# Shaping a minibinder for an ArsR-type protein

The target is a helix-turn-helix ArsR-type domain-containing protein from Thermoprotei, or possibly one domain of it. The site is mostly helical, with hydrophobic side chains bordered by charged ones.

Target sequence: MGRPADADQYVRVLRLLVNTLKDDVRVSLLVELATQGPCSLHSLSRRLGVGHRKVGRALKQLESLGVIRVHSITAGGGRKYKFYSVDEAVGSVLREALKSSHTPT

Our starting minibinder, 79 residues long: MSKEEKELEKKKKRALRRLMDAVEEFVEAVEERKEPSAEEALERIEEIEEESGELAKEVDVLIARSLVRQAQRAMEAMQ

This is the structural model for those sequences.
């Protein structure tokens, strides 16, 4: 087996994106995380104008698909902060696609 | 939302669903190592993109183009 890693990598990313693109909220969340970096549920809700419950459900779906990662940080005083980031492979593909959005003349 | 806007939105959703289904067929064919089926699915993806590219909003277009490019890259890597 030569170097099929490129094909397998792209196929994995395509499968993740296919599952994500079936829902407008999931698409918006994914693009926001890929372009703006890790965010809390609250920030995503405010930036996208989407209710907390809807964002929360979409984030759980994205996590179950492996498209995003969930992180928890315990700050001073014992308060927990939860934030979400896009999977590195998925994010790389999306950012590359957004760079290529310029129409060549 | 006007009737014309509702009809355009329906067309966009239909085109996007067709594209996603074709990409999923491509992915399945590659996972099963069925190159002729993967080539057929890639051709279908390209046809759908051409038929519906003007109907997509910027975000949808960018994502669809990314899917098409990734499918093309995966096919090239198989050869």

Structures and outcomes here are computed: a prediction, not an assay, decides each verdict.

At the outset, the binder's first helix lies against target Val11, Leu14, Val18 and Leu21, with salt bridges to target Arg15 and Lys22. Its third helix meets target Tyr10, Leu14, Leu21 and Ala97. Each candidate is made from the best design so far, the parent sequence, and compared with it.

## 1. E24D

With E24D, predicted affinity falls. Binder Glu24, on helix 1, rests against target Val18 and pairs with target Lys22, whereas the candidate cannot be placed reliably. Aspartate keeps the charge but is one carbon shorter, so reach may matter here.

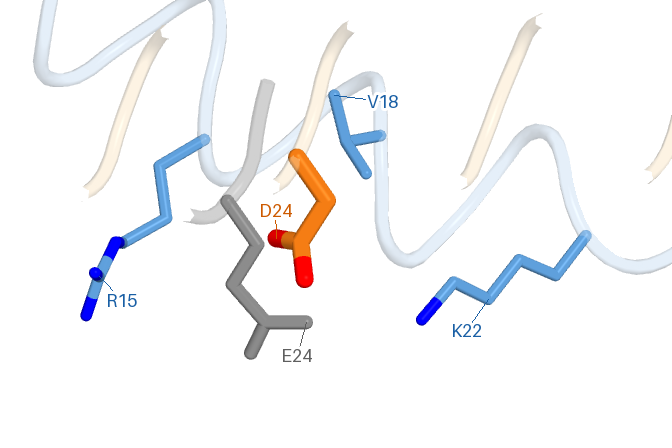
E24D near target Arg15, Val18 and Lys22, with the old side chain gray, the new one orange and target residues blue. In every panel, a dashed line is a polar contact in that particular model; a bond that most other predictions lack is treated as absent in the text.

## 2. E28F

E28F gives a predicted loss. Binder Glu28, on helix 1, only grazes target Arg15, and with phenylalanine the binding arrangement becomes uncertain. Perhaps even a loosely placed acid suits that positive neighbor better than an aromatic ring does.

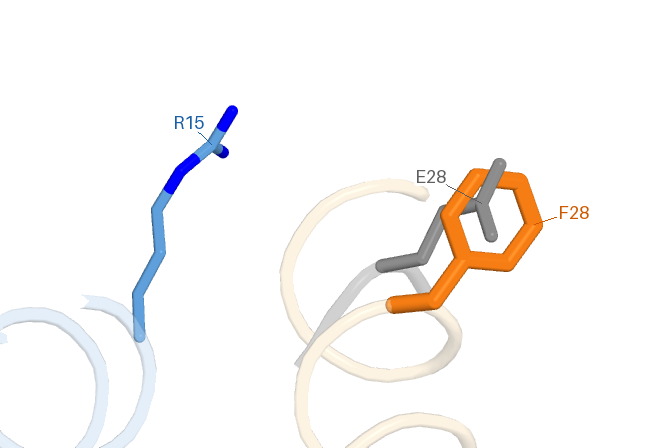
E28F beside target Arg15.

## 3. V27F+R73I

Computed binding goes down with V27F+R73I. Binder Val27 sits against target Leu14 and Arg15, while binder Arg73, on helix 3, has no consistent partner. No dependable complex emerges for the pair. Phenylalanine may crowd the helix 1 face, but we cannot separate the two mutations.

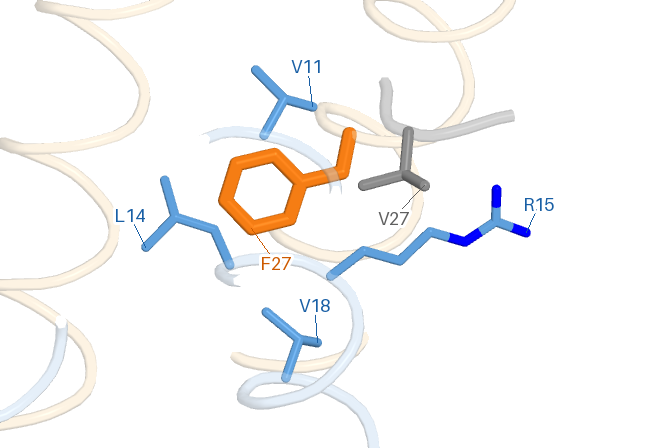
V27F among target Val11, Leu14, Arg15 and Val18.

## 4. A71K

The A71K candidate is predicted to bind more weakly. Binder Ala71, on helix 3, just brushes target Leu14, and the lysine version finds no convincing placement. A long, charged side chain is plausibly a poor neighbor for that leucine.

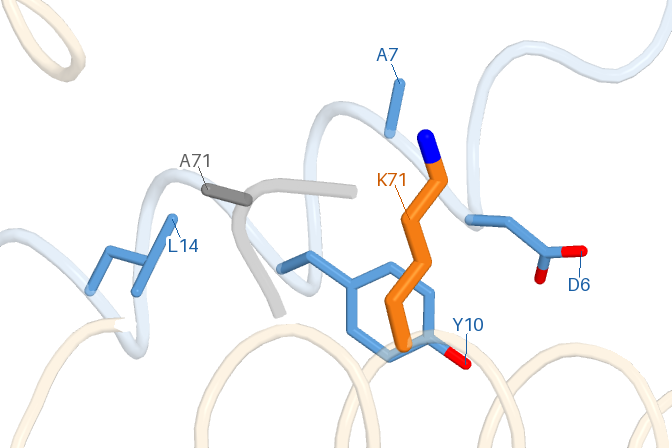
A71K overlaid on the parent's pose, with target Asp6, Ala7, Tyr10 and Leu14.

## 5. M20A

M20A brings a large predicted gain. On helix 1, binder Met20 leans on target Leu21, whereas alanine only skims target Val18 and Leu21. Why would less contact help? One inference is that methionine's bulk keeps the surrounding helices from seating well. This candidate becomes the parent sequence.

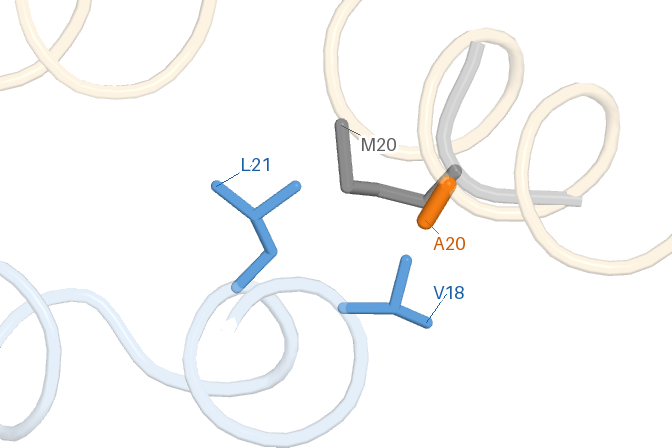
M20A next to target Val18 and Leu21.

## 6. R69Q+Q70R

Predicted affinity falls sharply with R69Q+Q70R. On helix 3, binder Arg69 forms a salt bridge to target Glu96 and a hydrogen bond to target Ser100, and glutamine keeps neither. Binder Gln70 nestles against target Val13, Leu14 and Val93; its replacement instead engages target Tyr10, Glu96 and Ser100.

The binder shifts, making new contacts but losing those from its Val23 to target Val18, its Ile63 to target Leu21 and its Arg73 to target Glu96. Either mutation could be responsible.

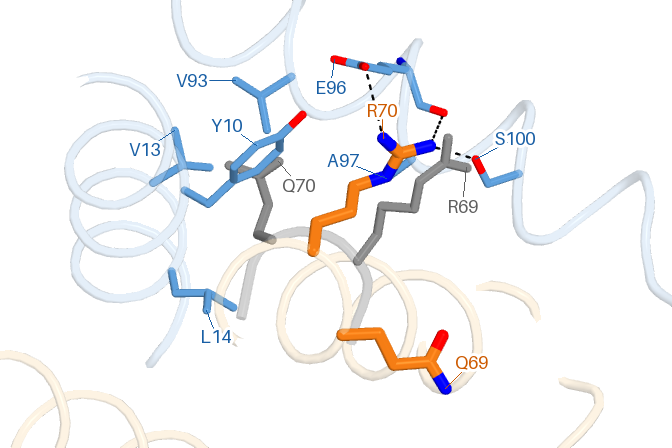
R69Q+Q70R with target Tyr10, Leu14, Val93, Glu96 and Ser100.

## 7. V23I+R69A

For V23I+R69A, predicted binding is greatly reduced. Binder Val23, on helix 1, touches target Leu14 and Val18, and isoleucine adds bulk there. Alanine cannot reproduce binder Arg69's polar links to target Glu96 and Ser100. With two changes and no trustworthy complex, the cause stays open.

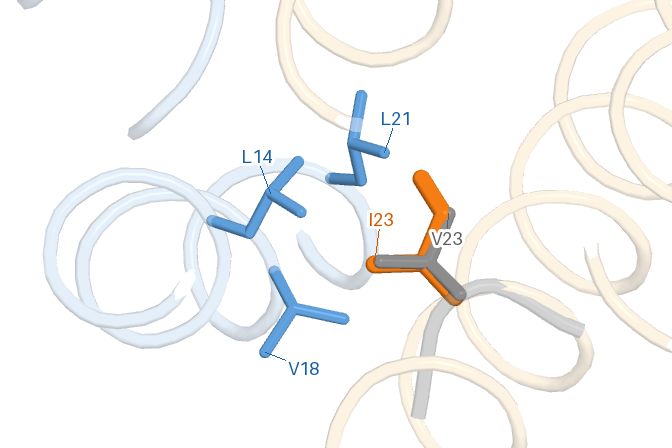
V23I beside target Leu14, Val18 and Leu21.

## 8. Q70R

Q70R alone produces a large predicted loss. The arginine lies against target Tyr10 and hydrogen-bonds to it, but gives up glutamine's fit against target Val13, Leu14 and Val93. Binder Ile63 and Arg73 again lose their partners. So this mutation is damaging by itself, perhaps because arginine is too long for glutamine's niche.

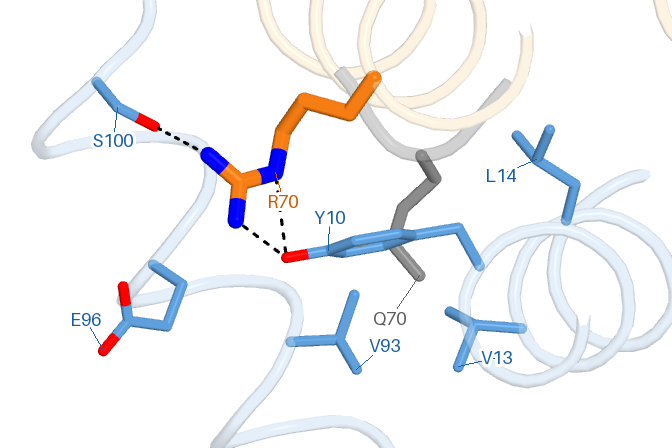
Q70R with target Tyr10, Val13, Leu14, Val93 and Glu96.

## 9. V59E

With V59E, computed binding goes up. Binder Val59, early in helix 3, touches target Val31; glutamate keeps that contact and reaches target Leu98 too. Elsewhere, binder Glu28 and Arg33 gain salt bridges to target Arg15 and Asp8, respectively, while binder Val30 leaves target Val11. The benefit may combine longer reach with these distant adjustments. We carry V59E forward.

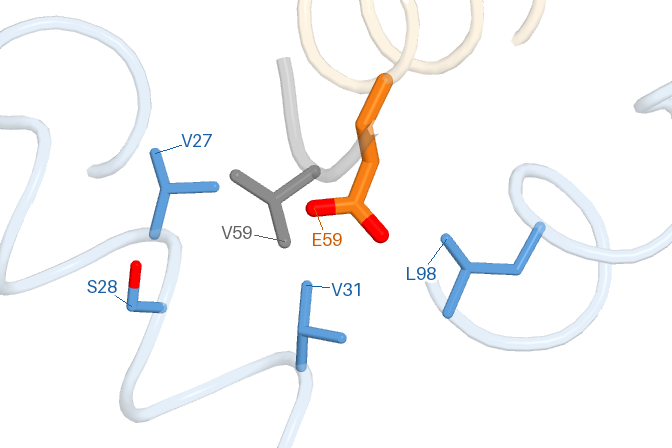
V59E near target Val27, Ser28, Val31 and Leu98.

## 10. D60N+M78R

Predicted affinity rises with D60N+M78R, at opposite ends of helix 3. Binder Asp60 hardly reaches target Val27, while asparagine settles against it and hydrogen-bonds to the backbone of target Leu21 and Asp23. Binder Met78 trades packing against target Ala7, Asp8 and Val11 for an arginine salt bridge to that aspartate.

Binder Lys12 also pairs with target Asp24, although binder Glu24 releases target Lys22. Both mutations seem suited to acidic surroundings, and neither can claim the gain alone. Both join the parent sequence.

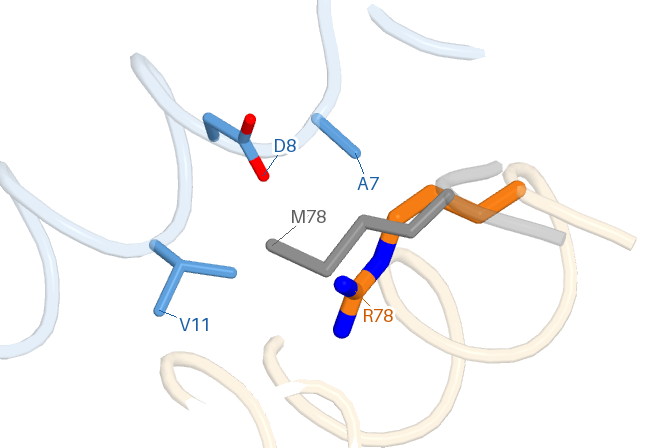
M78R with target Ala7, Asp8 and Val11.

## 11. L62S

L62S sends computed binding far down. Binder Leu62, on helix 3, covers target Ala97 and Leu98, whereas serine touches target Ser101 instead. A small polar group probably cannot replace that hydrophobic cover, even though salt bridges appear elsewhere.

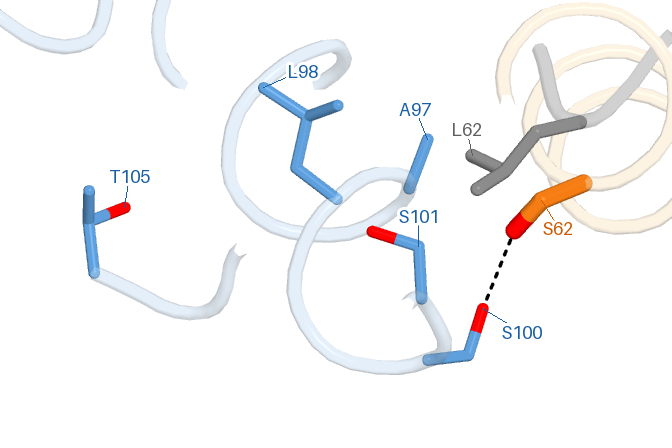
L62S near target Ala97, Leu98 and Ser101.

## 12. K57R

The K57R candidate is predicted to bind much more weakly. Binder Lys57, in a loop, touches target Asp24; arginine keeps the contact and adds a salt bridge. Meanwhile, binder Glu24 loses its bridge to target Arg15, and binder Glu59 its hydrogen bond to target Ser28. The local contacts do not explain the drop, though those other losses may contribute.

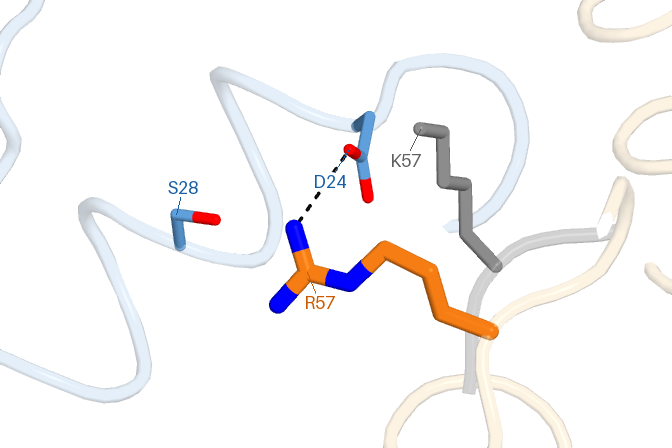
K57R beside target Asp24 and Ser28.

## 13. S66T+A74L

A large predicted loss follows S66T+A74L, both on helix 3. Binder Thr66 meets target Ala97 just as serine does. Binder Ala74 touches target Tyr10, while leucine here turns toward target Ala7 and Val11. Among other changes, binder Gln70 loses its hydrogen bond to the backbone of target Val93. The added bulk may disturb how the helix sits.

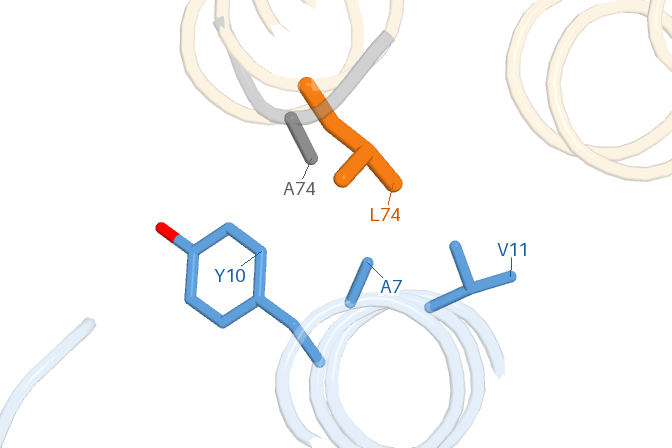
A74L with target Ala7, Tyr10 and Val11.

## 14. A74L

With A74L alone, predicted binding is essentially unchanged. Leucine rests on target Tyr10 as alanine does, though a few packing contacts elsewhere disappear. That points to S66T, alone or combined with leucine, as the source of the previous loss. The parent sequence keeps Ala74.

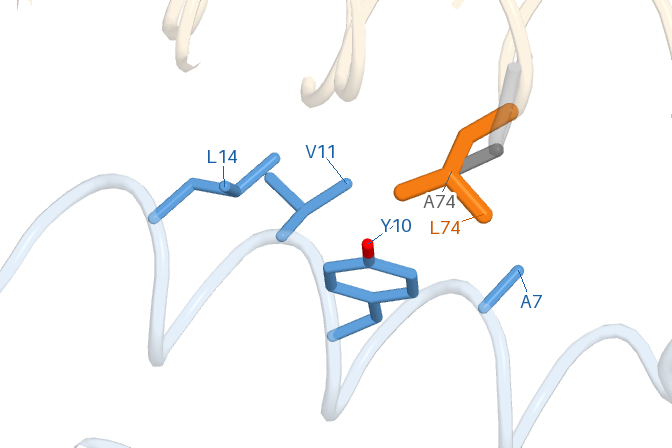
A74L near target Ala7, Tyr10, Val11 and Leu14.

## 15. L67Y+R78E

Predicted binding is reduced by L67Y+R78E. In the middle of helix 3, binder Leu67 contacts target Leu17 and Val18, while tyrosine meets target Leu14, Leu17 and Ala97. At binder position 78, glutamate replaces the salt bridge to target Asp8 with two negative charges close together. Repulsion is a reasonable suspect, but the larger ring may also contribute.

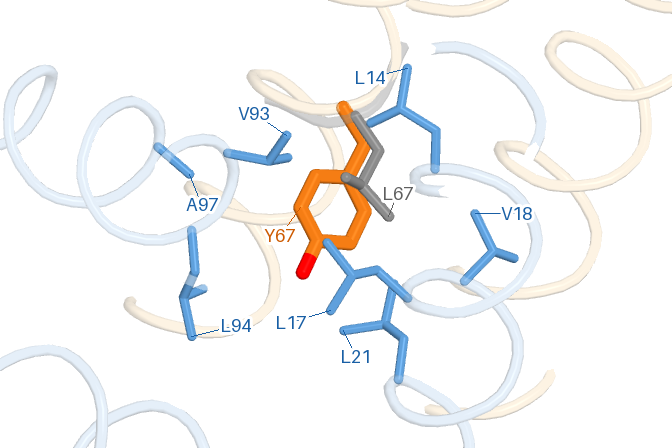
L67Y among target Leu14, Leu17, Val18 and Ala97.

## 16. Q70K+A74L

With Q70K+A74L, predicted affinity falls. Binder Gln70 now hydrogen-bonds to target Tyr10 and the backbone of target Val93. Lysine still touches the tyrosine and pairs with target Glu96, but makes neither hydrogen bond. Binder Leu74 keeps alanine's contact with target Tyr10. Since A74L alone is about neutral, lysine is the likelier cause.

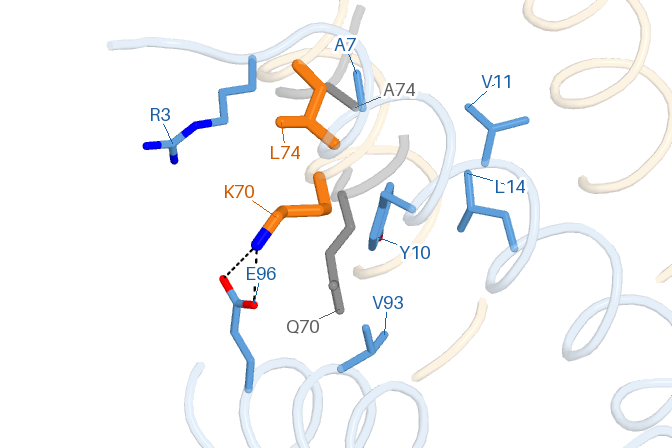
Q70K+A74L with target Tyr10, Leu14, Val93 and Glu96.

## 17. E28Q+R33S

Computed binding goes down for E28Q+R33S. Binder Gln28 stays against target Arg15 but lacks glutamate's salt bridge. In the loop after helix 1, binder Arg33 pairs with target Asp8, whereas serine finds no lasting partner. Losing these charge pairs probably matters, though their separate shares are unknown. The parent sequence stands.

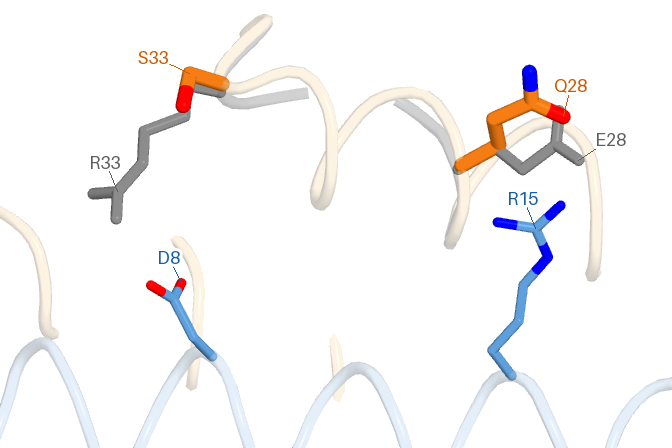
E28Q+R33S beside target Asp8 and Arg15.

## What this target wants

The best design is candidate 10, carrying M20A+V59E+D60N+M78R. It is predicted to bind much more tightly than the starting design, and its interface is modelled with confidence.

Final sequence: MSKEEKELEKKKKRALRRLADAVEEFVEAVEERKEPSAEEALERIEEIEEESGELAKEENVLIARSLVRQAQRAMEARQ

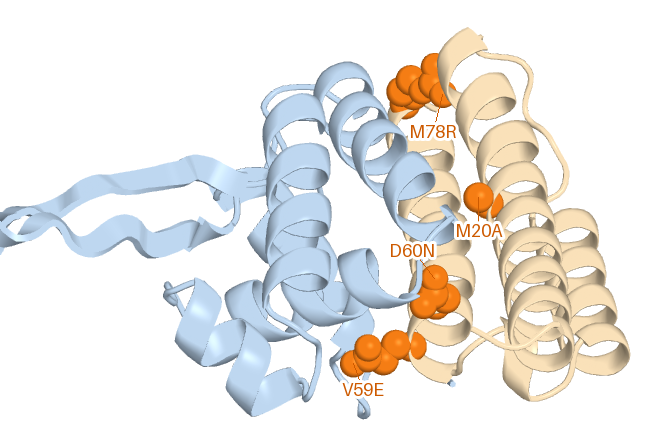
The final complex, with the target pale blue, the binder pale orange and side chains that differ from the start as orange spheres.

The predictions favor a center of modestly sized hydrophobic side chains. Binder Ala20, Val23, Val27, Ile63 and Leu67 cover the area around target Leu17, Val18 and Leu21, while binder Leu62 covers target Ala97 and Leu98. The clearest single-mutation lessons are alanine over methionine at binder position 20, leucine over serine at 62, lysine over arginine at 57, and neutral, hydrogen-bonding glutamine over arginine at 70.

Around that center, they favor matched charges: binder Glu24, Glu28 and Glu31 facing target Arg15, binder Arg33 and Arg78 facing target Asp8, binder Lys12 facing target Asp24, and binder Arg73 facing target Glu96. Binder Glu59 and Asn60 add hydrogen bonds to target Ser28 and the nearby backbone.

They disfavor shortening binder Glu24, an aromatic ring at 28, and a positive charge at 70 or 71. Extra bulk at binder positions 23, 27, 66 and 67 is also suspect, although that evidence comes only from paired mutations. Finally, a new salt bridge does not ensure a predicted gain, so judge it alongside what the rest of the interface gives up.